# Shaping a minibinder for a Hymenobacter DUF3168 protein

The target is a DUF3168 domain-containing protein from Hymenobacter.

Target sequence: MPSVDLVLQKALYGTLSTAGLTFNGNPVSVYANVPPTAGAPYVVLDQISTVPLNGNVACKHWESVFQLTVLTAFEVAGQVSDLPGLDIQGQIMAALDDQYLPLTDGFQMHPIQVSQTRKLSRFTQNSVEVLRYITLKMRVYQEKNRDE

Starting minibinder: GMTPKEFLEKHKDEIIELLDELEEKGGDELSKEIAKEFAEKFYDYEADDDTAEAFIELYNFYLEIEDKELFAKLFAIVYVINKEEYEYYHHHH

The two are predicted to dock like this:
């Protein structure tokens, strides 16, 4: 039996990868592990926590938290706009907020709750990176085997 | 609108003078109130908390590298980003 974490990550990654995230007509990549060759803008998918909740005789119950990071980067010589990050965030919200993921292996869930968004600026010697964080809370259930 | 390069060319000396003032007022820790006061010298509108936080983070980065020319370059980028975000939210009325 796959873990709840694996089932959620596969479903979330699959949903985001097929959502057709774009900016200026160009696809925006989603990564669980950011390759060294990745160029902004892109989205990072991180599993934050999974906590068992009080279940019942028939069901196991968890609350899982994932975070998505929309990363954009700007240099002084280039054109600079905050709109790419806002637009990508909006596309992610449309795909996920108050939506169900296509779960496998007997898992079911409540609709995803976007519990927080945050913006952060990060600096290098050549650029400003703007990170937009989207926190997802997911309540997930799995029926217990009758032999348990 | 104005690019970061254009803004920097017009305002670099002023940005560095304000950085010197920030070092006197804020020392090793820049408050949101001081960050807003600093930002409002360049904006035609009141700075919000997100703007203040961006300048606090930039100031903290400056304290690590101690390069005023680099600070001015990065400040110009932050200025343009935050100004464009402000205009976006106020064009949706």
């Amino acid at each position: 039996m796959p873990s709840v974490d694996l089932v959620l990550q596969k479903a979330l990654y699959g949903t985001l990868s097929t959502a057709g995230l774009t900016f200026n007509g160009n696809p925006v990549s989603v990564y669980a592990n950011v390759p060294p060759t990745a160029g902004a803008p892109y989205v990072v998918l991180d599993q934050i926590s999974t906590v068992p909740l009080n279940g019942n005789v028939a069901c196991k119950h968890w609350e899982s938290v994932f975070q998505l990071t929309v990363l954009t980067a700007f240099e002084v010589a280039g054109q600079v706009s905050d709109l790419p990050g806002l637009d990508i965030q909006g596309q992610i919200m449309a795909a996920l907020d108050d939506q169900y993921l296509p779960l496998t292996d007997g898992f079911q869930m409540h609709p995803i709750q976007v519990s927080q968004t945050r913006k952060l600026s990060r600096f290098t010697q050549n650029s400003v990176e703007v990170l937009r964080y989207i926190t997802l809370k997911m309540r997930v259930y799995q029926e217990k085997n009758r032999d348990e | 609108g104005m690019t970061p390069k254009e803004f920097l060319e017009k305002h670099k000396d002023e940005i560095i003078e304000l950085l010197d003032e920030l070092e006197e007022k804020g020392g090793d820790e820049l408050s949101k109130e001081i960050a807003k006061e600093f930002a409002e010298k360049f904006y035609d509108y009141e700075a919000d908390d997100d703007t203040a936080e961006a300048f606090i983070e930039l100031y903290n980065f400056y304290l690590e590298i101690e390069d005023k020319e680099l600070f001015a370059k990065l400040f110009a980028i932050v200025y343009v980003i935050n100004k464009e975000e402000y205009e976006y939210y106020h064009h949706h009325h």

All structures and binding effects here are computed estimates that only experiments could confirm.

## Around target Phe123 and Gln125

Q: Does changing binder leucine 70 to phenylalanine lose or gain affinity relative to the starting design, our template?

A: It is predicted to lose affinity. Leu70, on helix 4, rests against target Gln125, whereas with phenylalanine the binder cannot be placed reliably. The rigid ring may fit poorly beside this polar loop residue. Leucine stays.

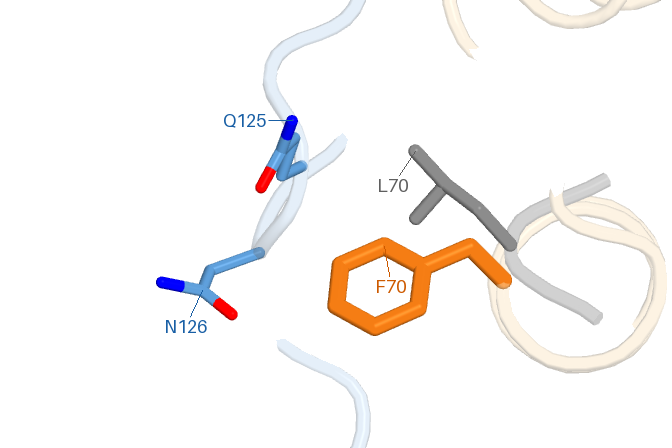
Leucine 70 to phenylalanine near target Gln125 and Asn126, with the old side chain gray, the new one orange and target residues blue. Only one of the repeated predictions is pictured each time, with dashes for its possible hydrogen bonds; only those that persist from model to model count as bonds in the text.

Q: Is a candidate with alanine 54 to leucine and phenylalanine 61 to leucine at least as good as the template?

A: No, it is predicted to fall far short. On helix 3, Ala54 grazes target Ser121 and Phe123, while Phe61 lies against target Phe123 and Thr124. The candidate has no dependable binding geometry. Crowding at 54 or loss of the aromatic ring at 61 could be responsible.

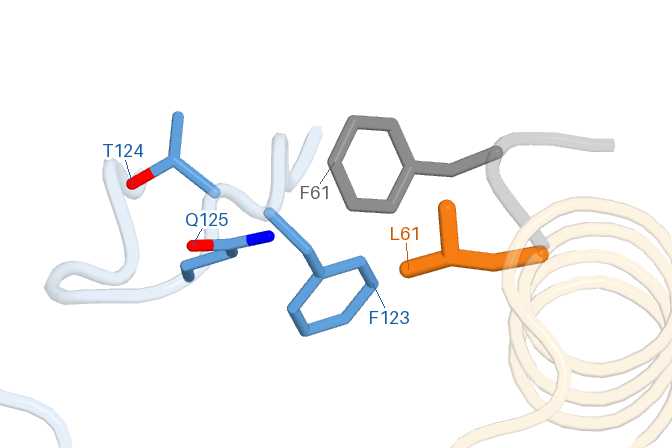
Phenylalanine 61 to leucine, with target Phe123, Thr124 and Gln125.

Q: Would you expect glutamate 57 to leucine, together with tyrosine 88 to isoleucine, to help the binder engage the target?

A: No, the pair should greatly hinder engagement. Binder Glu57 leans on target Phe123, and binder Tyr88, on helix 4, covers target Leu83 and Leu86. With both replaced, the modelled complex becomes uncertain. Isoleucine may lack tyrosine's reach, but the two changes cannot be judged separately.

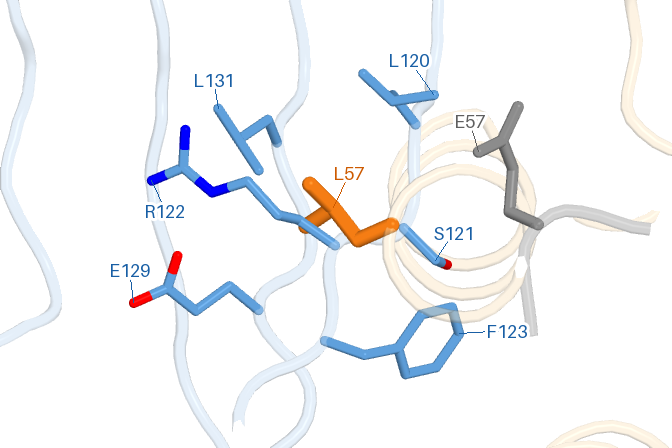
Glutamate 57 to leucine, overlaid on the template's pose, near target Ser121, Arg122 and Phe123.

Q: How does changing isoleucine 65 to threonine affect affinity?

A: The candidate outperforms the template in the prediction and takes its place. Ile65, on helix 3, has no lasting target contact, while Thr65 just brushes target Gln125. A smaller, polar side chain may suit that neighbor, although so faint a contact hardly explains the gain.

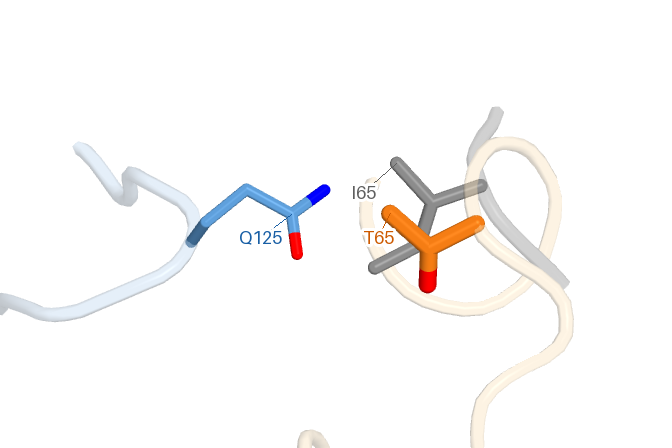
Isoleucine 65 to threonine beside target Gln125.

Q: Is proline 4 to leucine, combined with glutamate 57 to tyrosine, expected to enhance or reduce affinity?

A: It is expected to reduce it, so the template stands. Pro4, on helix 1, touches target Val76 and Val80, but leucine keeps only Val80. Tyr57 retains target Phe123 and adds Leu120. Elsewhere, binder Asp50, Phe61 and Leu74 pick up target Lys119, Gln125 and Val76, respectively. The extra contacts do not account for the decline. Losing proline's rigid shape may matter, but neither change is isolated.

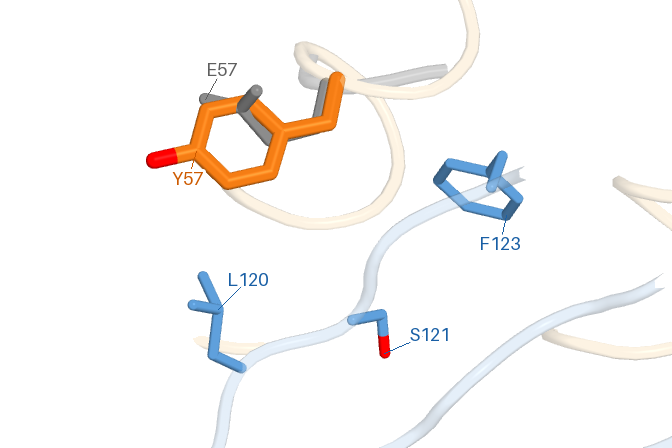
Glutamate 57 to tyrosine, with target Leu120, Ser121 and Phe123.

## Helix 4 and the target strands

Q: Does leucine 74 to alanine lose or gain affinity?

A: It loses a great deal of predicted affinity. Binder Leu74 fits against target Phe123 and Ser127, and with alanine no convincing complex emerges. Since this is the only change, position 74 clearly matters to the prediction. A methyl group is probably too short to fill the space.

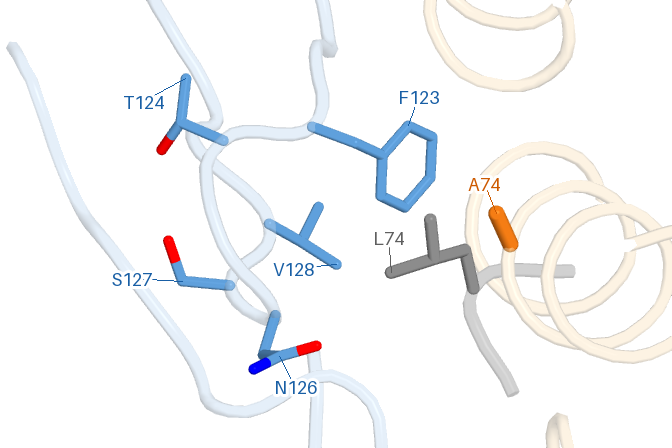
Leucine 74 to alanine, with target Phe123, Ser127 and Val128.

Q: Does a candidate with leucine 58 to phenylalanine and isoleucine 77 to leucine at least match the template?

A: No, its computed binding falls far short. Binder Leu58 meets target Phe123, and binder Ile77 nestles among target Phe74, Glu75, Val76 and Val128. The new side chains are also hydrophobic, yet the binder's placement becomes unreliable. Shape seems to matter here, whether through added bulk at 58 or shifted branching at 77.

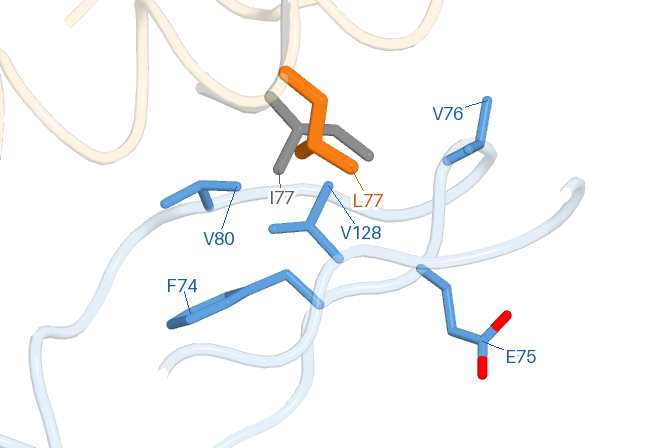
Isoleucine 77 to leucine among target Phe74, Glu75, Val76, Val80 and Val128.

Q: Would glutamate 57 to leucine plus leucine 74 to asparagine help engagement?

A: No, they should hinder it severely. Both original residues touch target Phe123, with Leu74 also reaching Ser127, and the candidate finds no trustworthy fit. Asparagine may be too short to make use of its polar group here. However, Leu57 also appeared in an earlier heavy loss and could contribute.

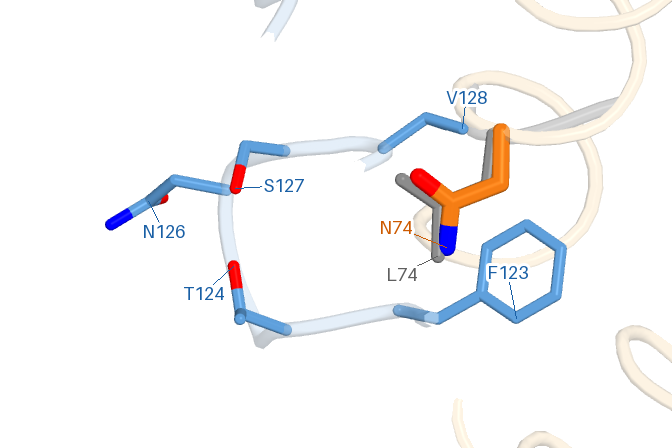
Leucine 74 to asparagine, overlaid on the template's pose, near target Phe123, Thr124 and Ser127.

## The target's Ser81 loop and Lys119 strand

Q: How does a candidate with leucine 58 to alanine and glutamate 84 to methionine compare with the template?

A: It falls short in predicted affinity. Binder Ala58 still touches target Phe123, though it offers less surface. Binder Glu84 hydrogen-bonds to target Ser81 and the backbone of Asp82, whereas methionine lies along target Val80 through Leu83 without those bonds. Contact with target Val128 also passes from binder Val78 to Ile81. Either the lost hydrogen bonds or the thinner cover over Phe123 could explain the drop.

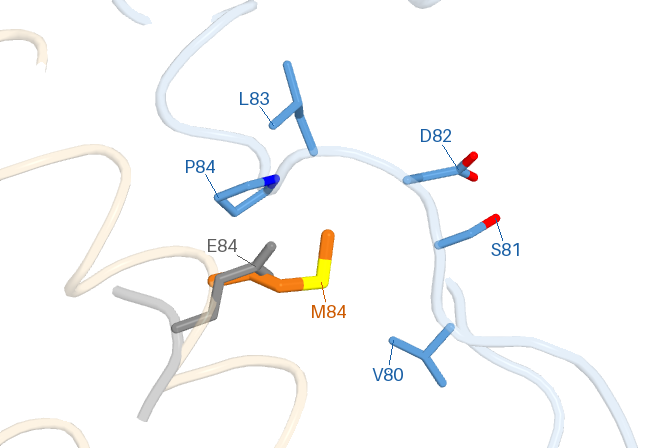
Glutamate 84 to methionine along target Val80 through Pro84.

Q: Is aspartate 50 to glutamate, with leucine 74 to glutamine, expected to enhance or reduce affinity?

A: The pair is expected to enhance it and is carried forward. Asp50, on helix 3, has no steady partner, but the longer glutamate reaches target Lys119 and hydrogen-bonds to its backbone. Binder Gln74 keeps target Phe123, exchanges Ser127 for Val128 and hydrogen-bonds to the backbone of Thr124. Unlike alanine or asparagine, glutamine seems long enough both to fill the space and to reach a polar partner. The two changes share the credit.

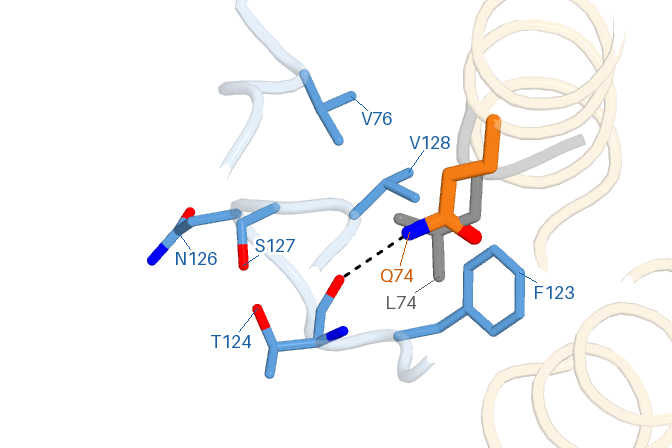
Leucine 74 to glutamine, with target Phe123, Thr124 and Val128.

## Target Val76 and the binder's outer helices and loops

Q: Does glutamate 23 to tyrosine, with glycine 26 to valine, lose or gain affinity?

A: Neither gain nor loss is predicted, and the template is kept. Binder position 23, on helix 1, and position 26, in a loop, make no sustained target contact before or after. Binder Ile77 gains target Phe74 while binder Ile81 loses target Pro84, with no evident net effect.

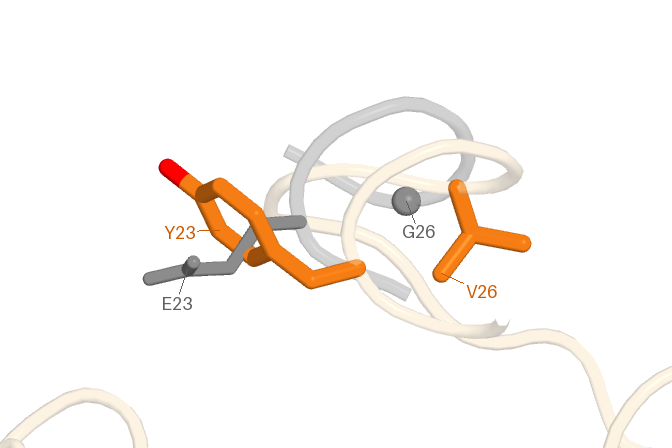
Glutamate 23 to tyrosine and glycine 26 to valine, with no target residue near enough to draw.

Q: Does lysine 5 to glutamate, with alanine 39 to valine, give a binder at least as good as the template?

A: Yes, it is predicted to surpass it and becomes the template. On helix 1, Lys5 has no regular contact, while Glu5 only skims target Val76 and Ala77. Position 39, on helix 2, stays clear of the target. Binder Ile77 gains target Phe74 and Glu75, and binder Val80 meets the target's own Val80, while binder Glu50, Leu70 and Ile81 lose contacts. A subtle repositioning may be involved, but the contacts offer no clear cause.

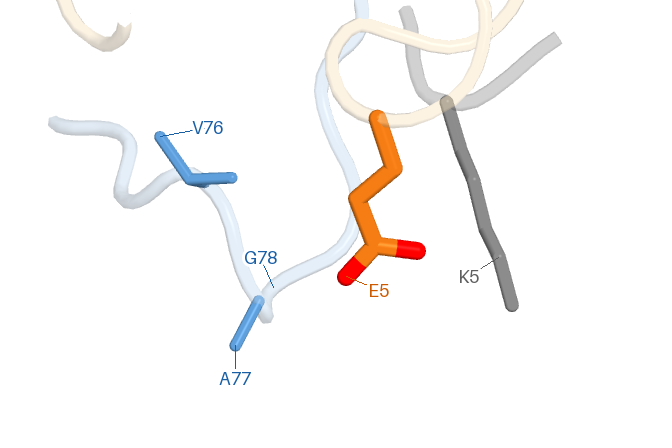
Lysine 5 to glutamate near target Val76, Ala77 and Gly78.

Q: Would lysine 10 to glutamate and glutamate 66 to glutamine help engagement?

A: No, modelled engagement seems unaffected, and neither change is kept. Binder position 10, on helix 1, and position 66, in a loop, have no stable target contact in either form, which probably explains why their charge matters little.

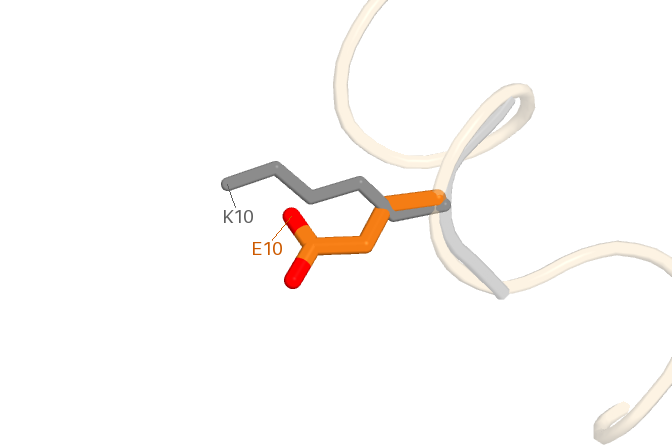
Lysine 10 to glutamate, with no target residue close enough to show.

## Target Asp82 and the Phe123 strand

Q: How does a candidate with tyrosine 45 to phenylalanine and glutamate 84 to arginine compare with the template?

A: It outperforms the template in computed affinity, and both changes are adopted. Binder position 45, in a loop, stays off the target. Glu84 hydrogen-bonds to target Ser81 and the Asp82 backbone, but brings negative charge near that aspartate. Arg84 instead forms a salt bridge with Asp82 and hydrogen-bonds to the backbones of target Val80 and Ser81. Methionine could offer neither interaction. Arginine is thus the likelier source of the gain, although it is not tested alone.

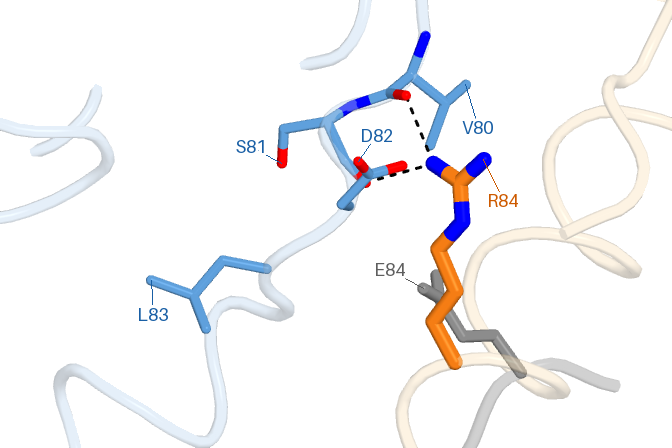
Glutamate 84 to arginine, with target Val80, Ser81 and Asp82.

Q: Is glutamate 57 to aspartate, with phenylalanine 61 to glutamine, expected to enhance or reduce affinity?

A: It is expected to reduce it sharply. Binder Glu57 touches target Phe123, and binder Phe61 spans target Phe123 through Gln125. With a shorter acid and no aromatic ring, the binder has no reliable placement. Both changes plausibly strip nonpolar cover from Phe123, and the template stands.

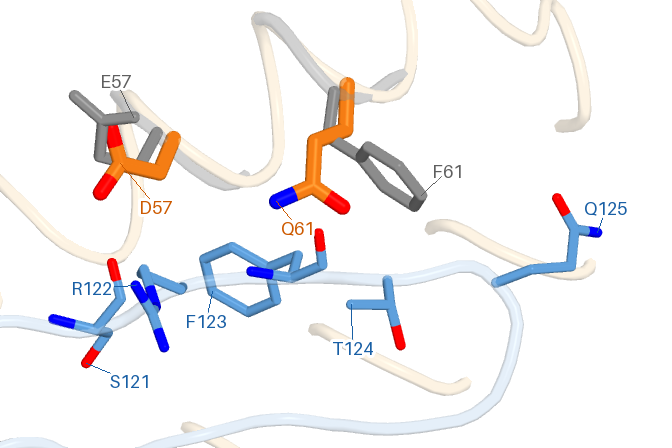
Phenylalanine 61 to glutamine and glutamate 57 to aspartate, overlaid on the template's pose, near target Phe123, Thr124 and Gln125.

## The whole interface

The best design carries Glu5, Val39, Phe45, Glu50, Thr65, Gln74 and Arg84. It is predicted to bind far better than the start, with a confidently modelled interface.

Final sequence: GMTPEEFLEKHKDEIIELLDELEEKGGDELSKEIAKEFVEKFYDFEADDETAEAFIELYNFYLETEDKELFAKQFAIVYVINKREYEYYHHHH

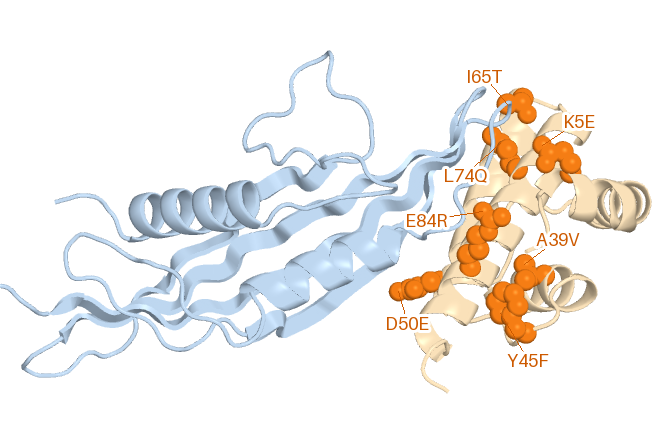
The final complex, with the target pale blue, the binder pale orange and side chains that differ from the start as orange spheres.

The predictions favor surrounding target Phe123 with binder Glu57, Leu58, Phe61, Gln74 and Val78. Position 74 appears to need reach, with glutamine also supplying a backbone hydrogen bond. Binder Leu70, Ile77 and Ile81 provide hydrophobic contact across target Phe74, Val76, Val80, Val128 and Val130, while binder Tyr88 covers target Leu83 and Leu86.

They also favor complementary polar groups: binder Arg84 against target Asp82, binder Glu85 against target Lys119 and Arg132, and binder Asn82 and Glu50 near that same lysine.

The predictions argue against alanine at binder position 74 and phenylalanine at 70. More tentatively, since these changes come in pairs, they discourage asparagine at 74, methionine at 84, removing the rings at 61 and 88, and reshaping 57, 58 or 77.